# Designing a minibinder against a bacterial cupin

The target is a bacterial cupin type-2 domain-containing protein.

Target sequence: MHILNILKESLKPAGRQNYKGGVLELAEKFGAKNLGFHVETLDPKNFSCPYHYHEKEEELFLVLEGEAIVRKNNEFRKVGPGDIIFYEVGSTSAHNMYNHTDLPFKILCVSNNSDTDVCHYPDSNKINQSGKVTQNGVAVEYFHDEEDPAKYWPAHALRGEV

Starting minibinder: HRRRGRSEEENEEEIEEIKKLIERLQKKLESLRKKLENLQKQYEDDDSEVIAKKIGNVRARIRRVWKRALRAMWRGGYFL

Backbone model:
Amino acid sequence: MHILNILKESLKPAGRQNYKGGVLELAEKFGAKNLGFHVETLDPKNFSCPYHYHEKEEELFLVLEGEAIVRKNNEFRKVGPGDIIFYEVGSTSAHNMYNHTDLPFKILCVSNNSDTDVCHYPDSNKINQSGKVTQNGVAVEYFHDEEDPAKYWPAHALRGEV
Amino acid sequence: HRRRGRSEEENEEEIEEIKKLIERLQKKLESLRKKLENLQKQYEDDDSEVIAKKIGNVRARIRRVWKRALRAMWRGGYFL
């Protein structure tokens, strides 16, 4: 029986500068074969990830705690507890999030994992295919041109004025 | 606001371990995709339940290793 209260769990600190938060990986721990799911937090003034979309995987986020700005298809919206955000496959679902507040932001993330998925990073023109990251056909590090993601966001969105 | 429990040397060591993990996962993905390709060729000649089950198992392993690689790259990249 796999039952766990995610509201009472401690998350492991993770991430690099500008992407700091915590993570609780669940799907692999429970032996899931098709679903991906984990809980994550964003530290104040940090991003979830580079702006990206999946070719094969749908994603669903449920906001558990705090507020953040979601960027999806280059539109910016404020989200808070109880909000569900759905990310369809394809370029119109390119997204990331920024915690514009002084408080932690917490979400449950769910996906339908695919063995043929590819990730695209439109801000930096990168593709991640089978764990190999290229920019215009040239091998680069994952965070190349994404070290300071705020440069891709308008200042008003970073302030939460959306 | 302040980091707890980590020195600069500990962060550099962890970053190096994550880079090694990413390399291992990349090689594992390559191996699993070659295994899948071979099984799919076998299935074209012999559509047995044994081969179909092996294909399903390899595809599930690819899904798992792919997600582990993504997590390693964006959640455990660099500590400052």
């Amino acid at each position: 029986m796999h039952i766990l209260n995610i509201l009472k769990e401690s998350l492991k600190p993770a991430g690099r500068q500008n992407y700091k938060g915590g993570v609780l990986e669940l799907a692999e721990k429970f032996g899931a074969k098709n679903l991906g799911f984990h809980v994550e937090t964003l530290d104040p003034k940090n991003f979830s990830c580079p702006y990206h979309y999946h070719e094969k995987e749908e994603e669903l986020f449920l906001v558990l705690e705090g507020e953040a700005i979601v960027r999806k298809n280059n539109e910016f919206r404020k989200v808070g507890p109880g909000d569900i955000i759905f990310y369809e496959v394809g370029s119109t679902s390119a997204h990331n999030m920024y915690n514009h507040t002084d408080l932690p932001f917490k979400i449950l993330c769910v996906s339908n994992n695919s063995d043929t998925d590819v990730c695209h990073y439109p801000d930096s023109n990168k593709i991640n295919q089978s764990g190999k990251v290229t920019q215009n056909g040239v091998a680069v590090e994952y965070f190349h041109d994404e070290e300071d993601p705020a440069k891709y966001w308008p200042a008003h969105a970073l302030r939460g004025e959306v | 606001h302040r980091r707890r429990g980590r020195s600069e040397e500990e962060n550099e060591e962890e970053i190096e371990e994550i880079k090694k993990l990413i390399e291992r996962l990349q090689k594992k993905l390559e191996s699993l995709r070659k295994k899948l390709e071979n099984l799919q060729k076998q299935y074209e000649d012999d559509d047995s339940e044994v081969i179909a089950k092996k294909i399903g198992n390899v595809r599930a392993r690819i899904r798992r290793v792919w997600k582990r690689a993504l997590r390693a790259m964006w959640r455990g990249g660099y500590f400052l």

Every structure and outcome here is a computer model's prediction, and none is a laboratory measurement.

## The C-terminal loop and second helix

Round 1 makes G77N in the binder's C-terminal loop, where the glycine has no lasting contact with the target. The predicted verdict is improved binding, and this design becomes the baseline. N77 only grazes target A14 and G15. Nearby, binder W74 gains contacts with target E40, C49 and the S48 backbone, while binder L80 leaves target Q17. Asparagine is less flexible than glycine, so the benefit may come from settling the loop.

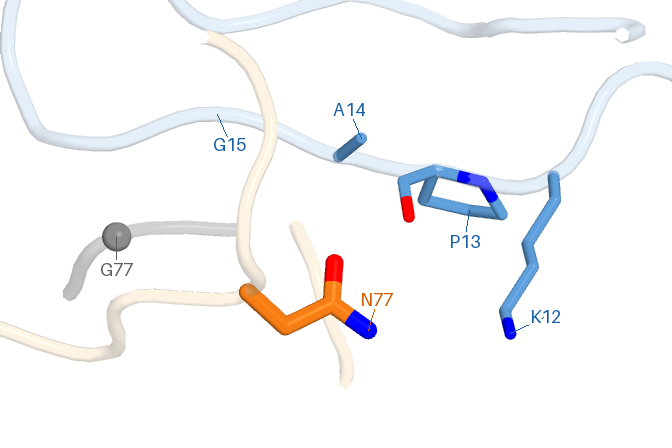
G77N near target K12, P13, A14 and G15, with the old binder overlaid on the new pose, the old side chain gray, the new one orange and target residues blue. The close-ups each come from a single predicted structure, whose polar contacts are dashed; only those that persist from model to model count as bonds in the text.

Round 2 tries K67A in the second helix, where the lysine forms a salt bridge with target E57 and rests against target N113. This mutation is predicted to impair binding, so K67 stays. Alanine hardly reaches N113 and has no charge to offer E57. Losing that ion pair is the likely cost, and new contacts from binder Y78 to target V23 and E25 do not make up for it.

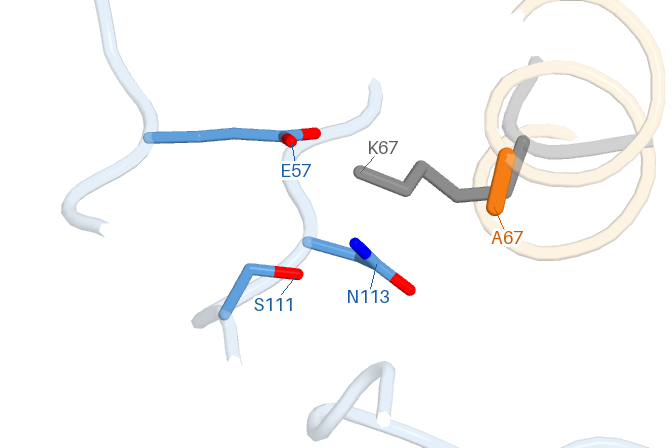
K67A with target E57, S111 and N113.

## Around target G131

Round 3 combines E30D and M73Q. In the first helix, E30 lies against target K132 and pairs with its charge; in the second, M73 touches target G131, V133 and Y142. The resulting binder is expected to grip more firmly, and both mutations join G77N in the baseline. D30 keeps the salt bridge. Q73 gives up V133 but holds G131 and Y142, and its amide hydrogen-bonds to target N128 and the G131 backbone. Satisfying these polar groups is a plausible explanation, though neither mutation is tested alone.

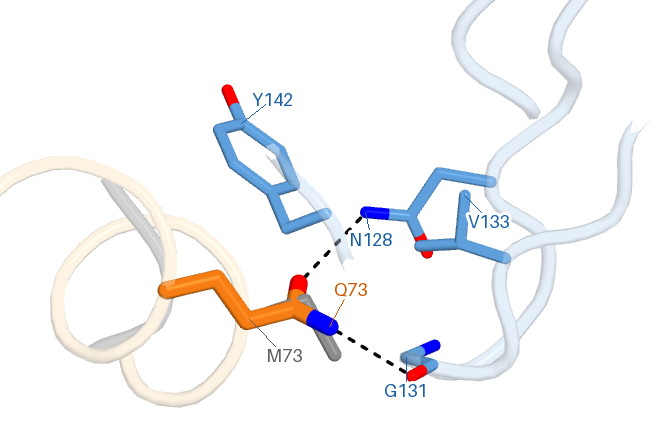
M73Q with target N128, G131, V133 and Y142.

## Along the second helix

Round 4 tests W74Q. The tryptophan lies against target E40, C49 and Y142 and hydrogen-bonds to the target's S48 backbone. The mutation is predicted to be binding-neutral, and the baseline keeps W74. Glutamine retains only Y142, while binder R71 gains a hydrogen bond to target H38. Either that bond compensates or the ring contributes less than its size suggests.

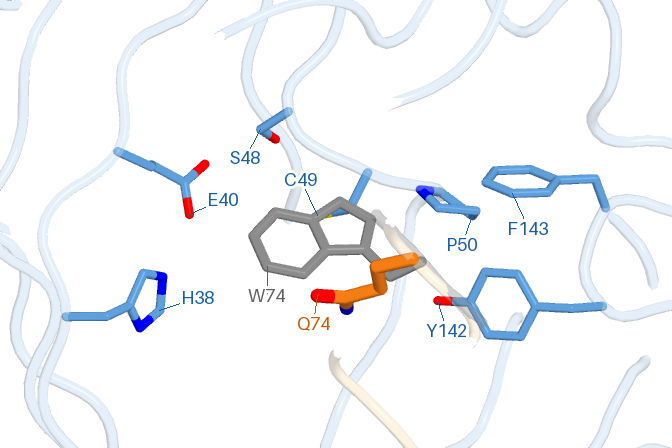
W74Q with target H38, E40, S48, C49, Y142 and neighbors.

Round 5 introduces R71I, replacing an arginine that leans on target E25. The computed verdict is essentially unchanged binding, so R71 remains. Isoleucine makes only glancing contact with E25. The arginine has no salt bridge in this baseline, which may be why its charge is dispensable.

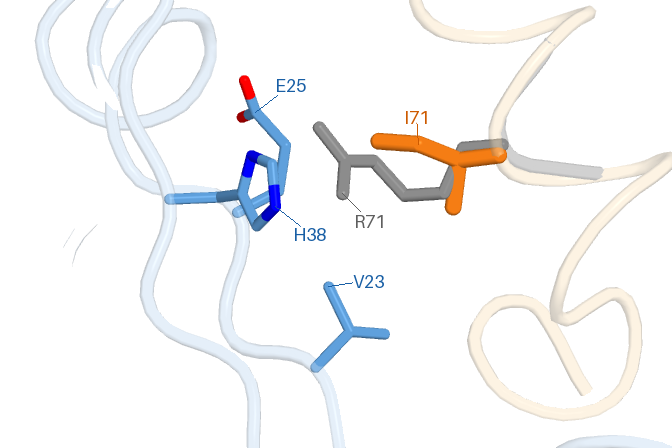
R71I with target V23, E25 and H38.

Round 6 makes R59Y, at an arginine that both rests on target D115 and forms a salt bridge with it. In the model, the mutation severely impairs binding and is dropped. Tyrosine still touches D115, but a neutral ring cannot balance a carboxylate's charge. Binder W66 also loses its hydrogen bond to target D117. This acidic loop appears to need a positive partner, beyond simple contact.

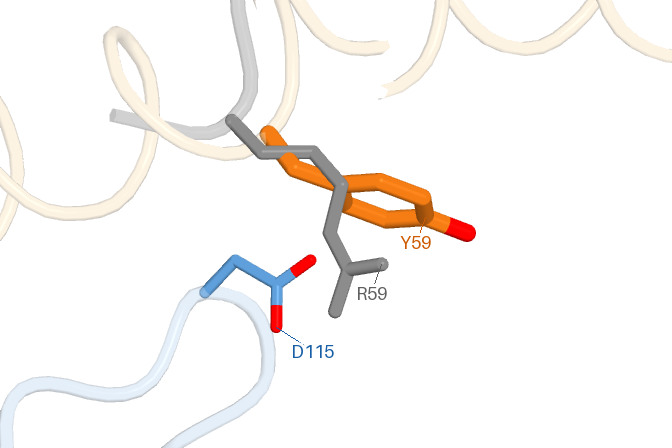
R59Y with target D115.

Round 7 pairs R64N with W66S. R64 touches target E28, while W66 hydrogen-bonds to target D117 and nestles against D117, C119, N128 and S130. This binder is predicted to grip far less firmly, and neither mutation is kept. N64 still touches E28 and adds a hydrogen bond to the target's A32 backbone, whereas S66 loses hold of the target. Removing the broad indole ring is the likelier cause, although the pairing prevents a firm assignment.

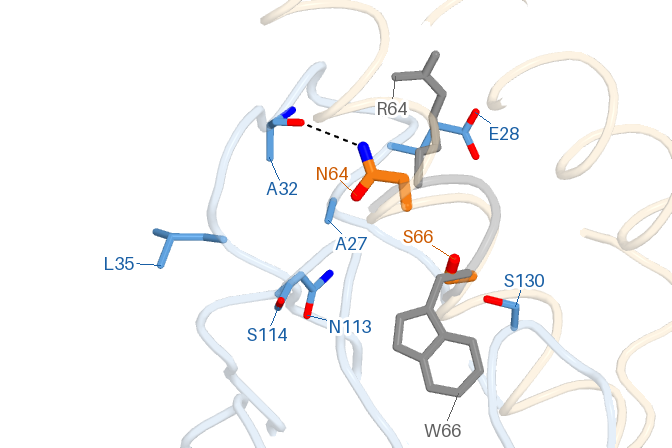
W66S and R64N with target E28, A32, N113, S114, S130 and neighbors.

## The chain ends and the helix beside target H54

Round 8 makes R2D and L80N, at opposite ends of the binder, where neither residue engages the target consistently. The pair is modelled as binding-neutral and is not carried forward. D2 stays clear of the target and N80 merely brushes target K12, so both probably lie too far out to matter much.

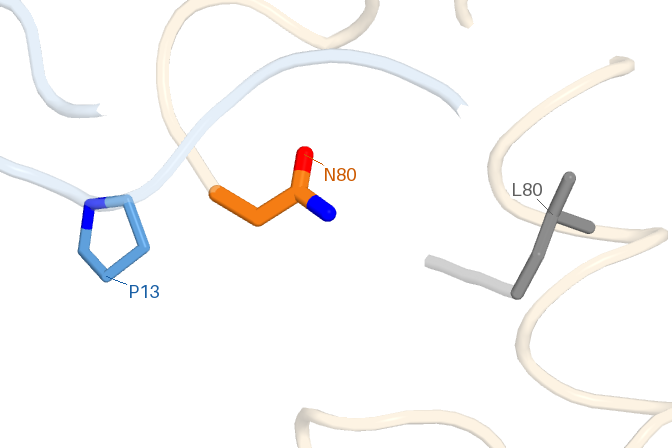
L80N near target P13, with the old binder overlaid on the new pose.

Round 9 combines L70F and F79Y. L70, in the second helix, lightly touches target H54, Y121 and N128; F79, in the loop, has no regular partner. The predicted verdict is reduced binding, and the baseline stands. F70 presses against target H54 and C119, Y79 remains unengaged, and binder W66 loses its hydrogen bond to target D117. The larger ring may disturb W66, which also touches C119, but an effect of F79Y cannot be excluded.

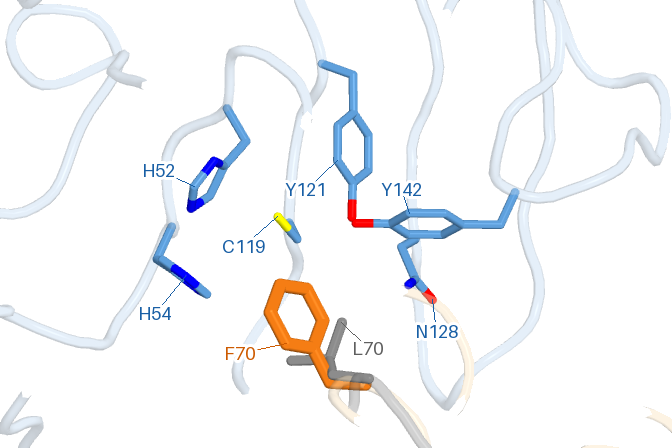
L70F with target H52, H54, C119, Y121, N128 and Y142.

## Facing target A14 and G15

Round 10 tests R75L at the end of the second helix. The arginine contacts target A14 and G21 and forms a salt bridge with target E40. The mutation has no appreciable effect on predicted binding, so R75 stays. Leucine sits against target A14 and V23, and its backbone hydrogen-bonds to that of target G15. Binder R71 also gains a salt bridge with target E28. These gains may offset the lost ion pair.

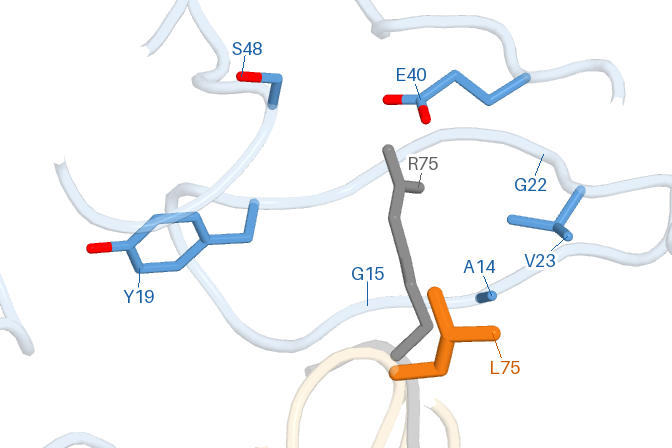
R75L with target A14, G15, V23, E40 and neighbors.

Round 11 tries R75K, replacing the same arginine beside target A14, G21 and E40. The binder is expected to grip about as firmly as the baseline, which is retained. Lysine contacts target A14, G15 and V23 and hydrogen-bonds to the target's Y19 backbone. Both replacements thus lose the E40 bridge without evident cost, suggesting that this site accommodates different side chains with some hydrocarbon length.

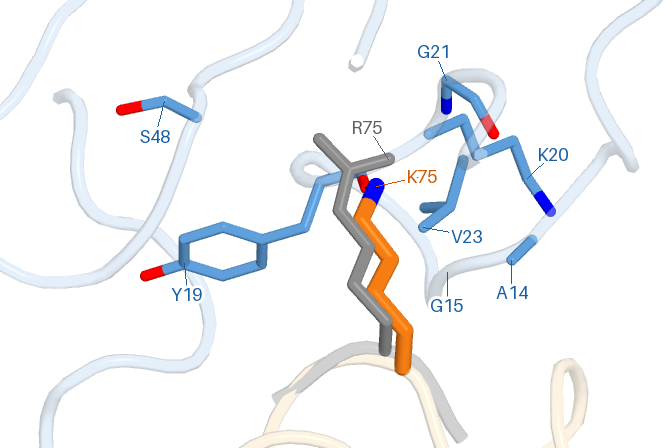
R75K with target A14, G15, Y19, V23 and neighbors.

Round 12 makes Y78I in the loop, where the tyrosine rests against target R16. The mutation is computed to be binding-neutral and is set aside. I78 instead meets target A14 and V23, with a backbone hydrogen bond to target K12, while binder W74 leaves target Y142. The loop seems to have alternative placements of similar value.

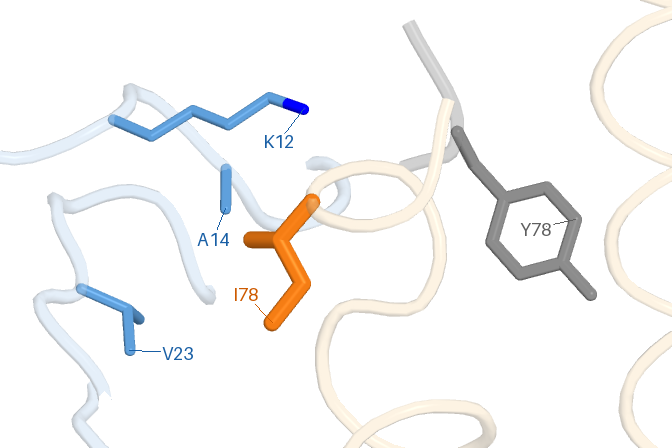
Y78I with target K12, A14 and V23, the old binder overlaid on the new pose.

## Between target E28 and D115

Round 13 introduces R63Y in the second helix. The arginine hydrogen-bonds to target N34 and the target's K33 backbone, and lies along target N113, S114 and D115. The verdict from the model is reduced binding, so R63 is kept. Tyrosine hydrogen-bonds to N113 and touches S114 but loses K33, N34 and D115. Binder R64, W66 and K67 lose interactions too. A rigid ring probably cannot reproduce arginine's reach and its several hydrogen-bond donors.

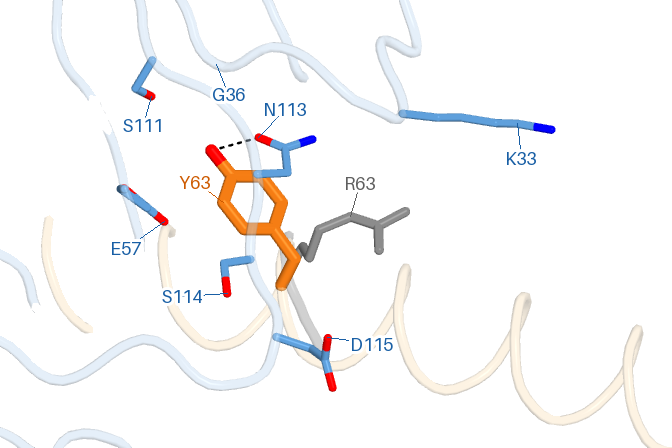
R63Y with target K33, N113, S114, D115 and neighbors.

Round 14 pairs R3I with R64Q. R3, near the N-terminus, has no persistent target contact, and R64 touches target E28. Together the mutations leave predicted binding much the same, and neither is adopted. Neither new residue engages the target. The R64 contact therefore looks expendable, which strengthens the suspicion that W66S drives the loss in round 7.

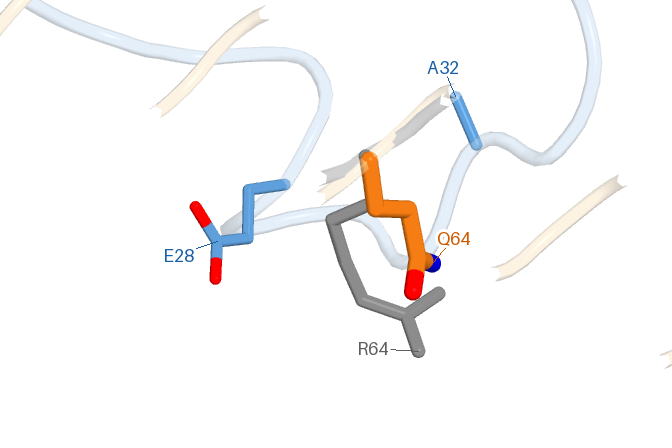
R64Q with target E28 and A32.

## Both helices, near target S130 and E28

Round 15 combines R33Q and I62M. Binder R33, in the first helix, hydrogen-bonds to target S130 and the target's D115 backbone; I62, in the second, rests on D115. The resulting binder is predicted to grip less firmly, and the baseline holds. M62 preserves its contact, but the shorter Q33 makes neither hydrogen bond. Losing this link between two target loops is the more likely cause, though the mutations are not separated.

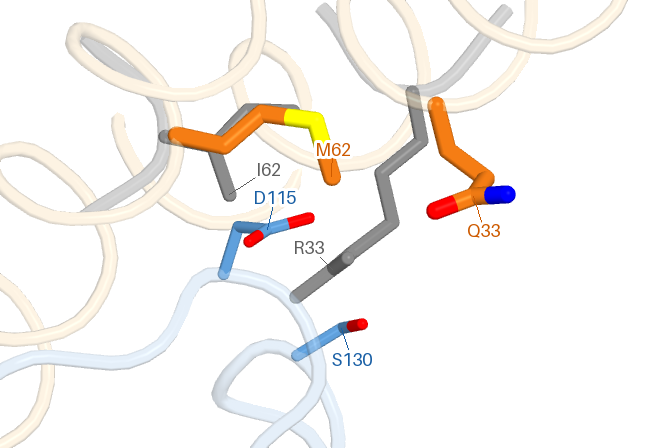
R33Q and I62M with target D115 and S130.

Round 16 makes L29M and R68A. L29, in the first helix, touches target S130, while R68, in the second, lies against target E28 and forms a salt bridge. The pair is binding-neutral in the prediction and is not kept. M29 maintains the S130 contact, but A68 and binder R64 both lose E28. Unless M29 or a new hydrogen bond from binder W66 to target E57 compensates, E28 contributes little.

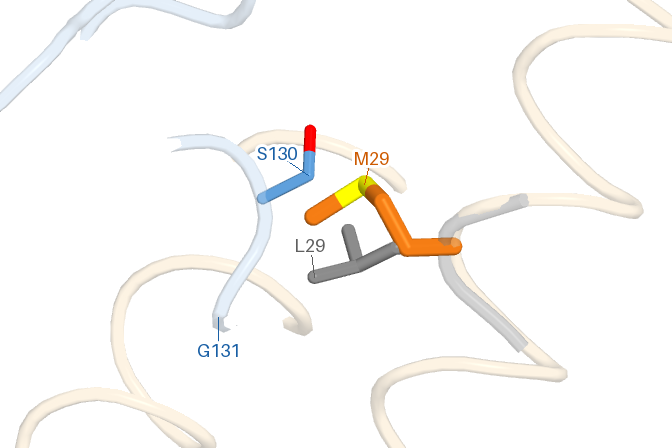
L29M with target S130 and G131.

Round 17 tests R63K with R68E. R63 hydrogen-bonds to target K33 and N34 and runs along target N113 to D115; R68 pairs with target E28. The predicted verdict is reduced binding, so both arginines stay. K63 keeps most contacts but loses the bond to the K33 backbone. E68 disengages, and binder R71 takes over the E28 bridge. Since round 16 tolerates losing R68, the cost may come from lysine's more limited hydrogen bonding, repulsion between E68 and target E28, or both.

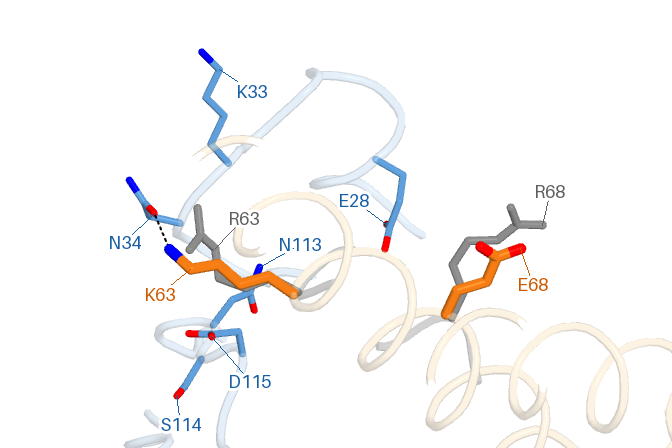
R63K and R68E with target E28, K33, N34, N113, S114 and D115.

## The C-terminal loop

Round 18 makes N77S, where the asparagine skims target P13, A14 and G15. The mutation has no clear effect on modelled binding, so N77 remains. Serine similarly brushes A14 and G15. This fits the idea that replacing glycine shapes the loop, with no particular need for an amide.

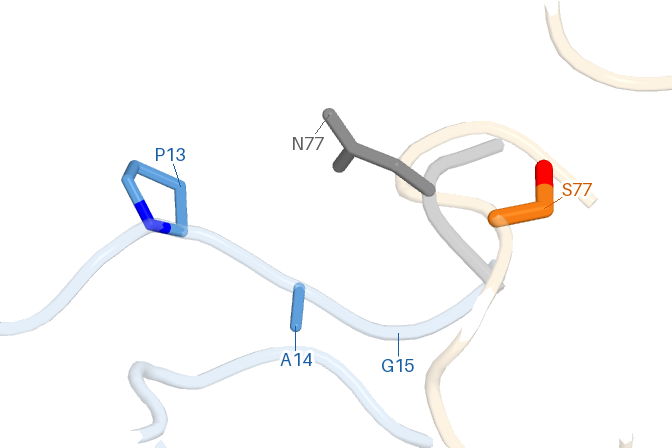
N77S with target P13, A14 and G15.

## What this target wants

The best design is the round 3 baseline, carrying E30D, M73Q and G77N. It has a confidently modelled interface and is predicted to bind far better than the starting design.

Final sequence: HRRRGRSEEENEEEIEEIKKLIERLQKKLDSLRKKLENLQKQYEDDDSEVIAKKIGNVRARIRRVWKRALRAQWRGNYFL

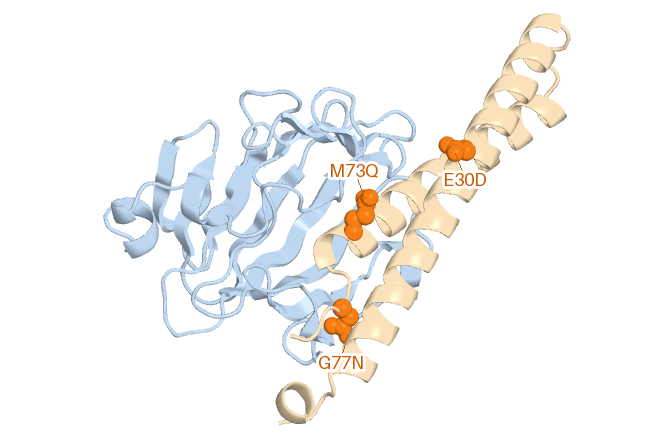
The whole final complex, with the target pale blue, the binder pale orange and side chains that differ from the start as orange spheres.

The predictions favor long, positively charged side chains along the second helix: binder R59 paired with target D115, K67 paired with target E57, and R63 hydrogen-bonding to target K33 and N34. Paired mutations also point, less certainly, to a large aromatic at binder position 66, against target D117, C119, N128 and S130, and to an arginine at position 33 linking target D115 and S130.

Near target G131, the favored combination is binder D30, paired with target K132, and Q73, whose amide bonds to target N128 and G131. At binder position 77, asparagine is preferred to glycine, and serine does about as well. Binder positions 64, 71, 74, 75 and 78 and the chain ends accept the replacements made in the neutral rounds, as do 29 and 68 with L29M and R68A.

The predictions argue against tyrosine at binder position 59 or 63 and alanine at 67. With the caution due to paired mutations, they also discourage shrinking residue 33 or 66, enlarging residue 70, and combining lysine at 63 with an acid at 68. Salt bridges are not equally valuable here: those to target D115 and E57 appear worth protecting, while those to E28 and E40 can be traded for other contacts.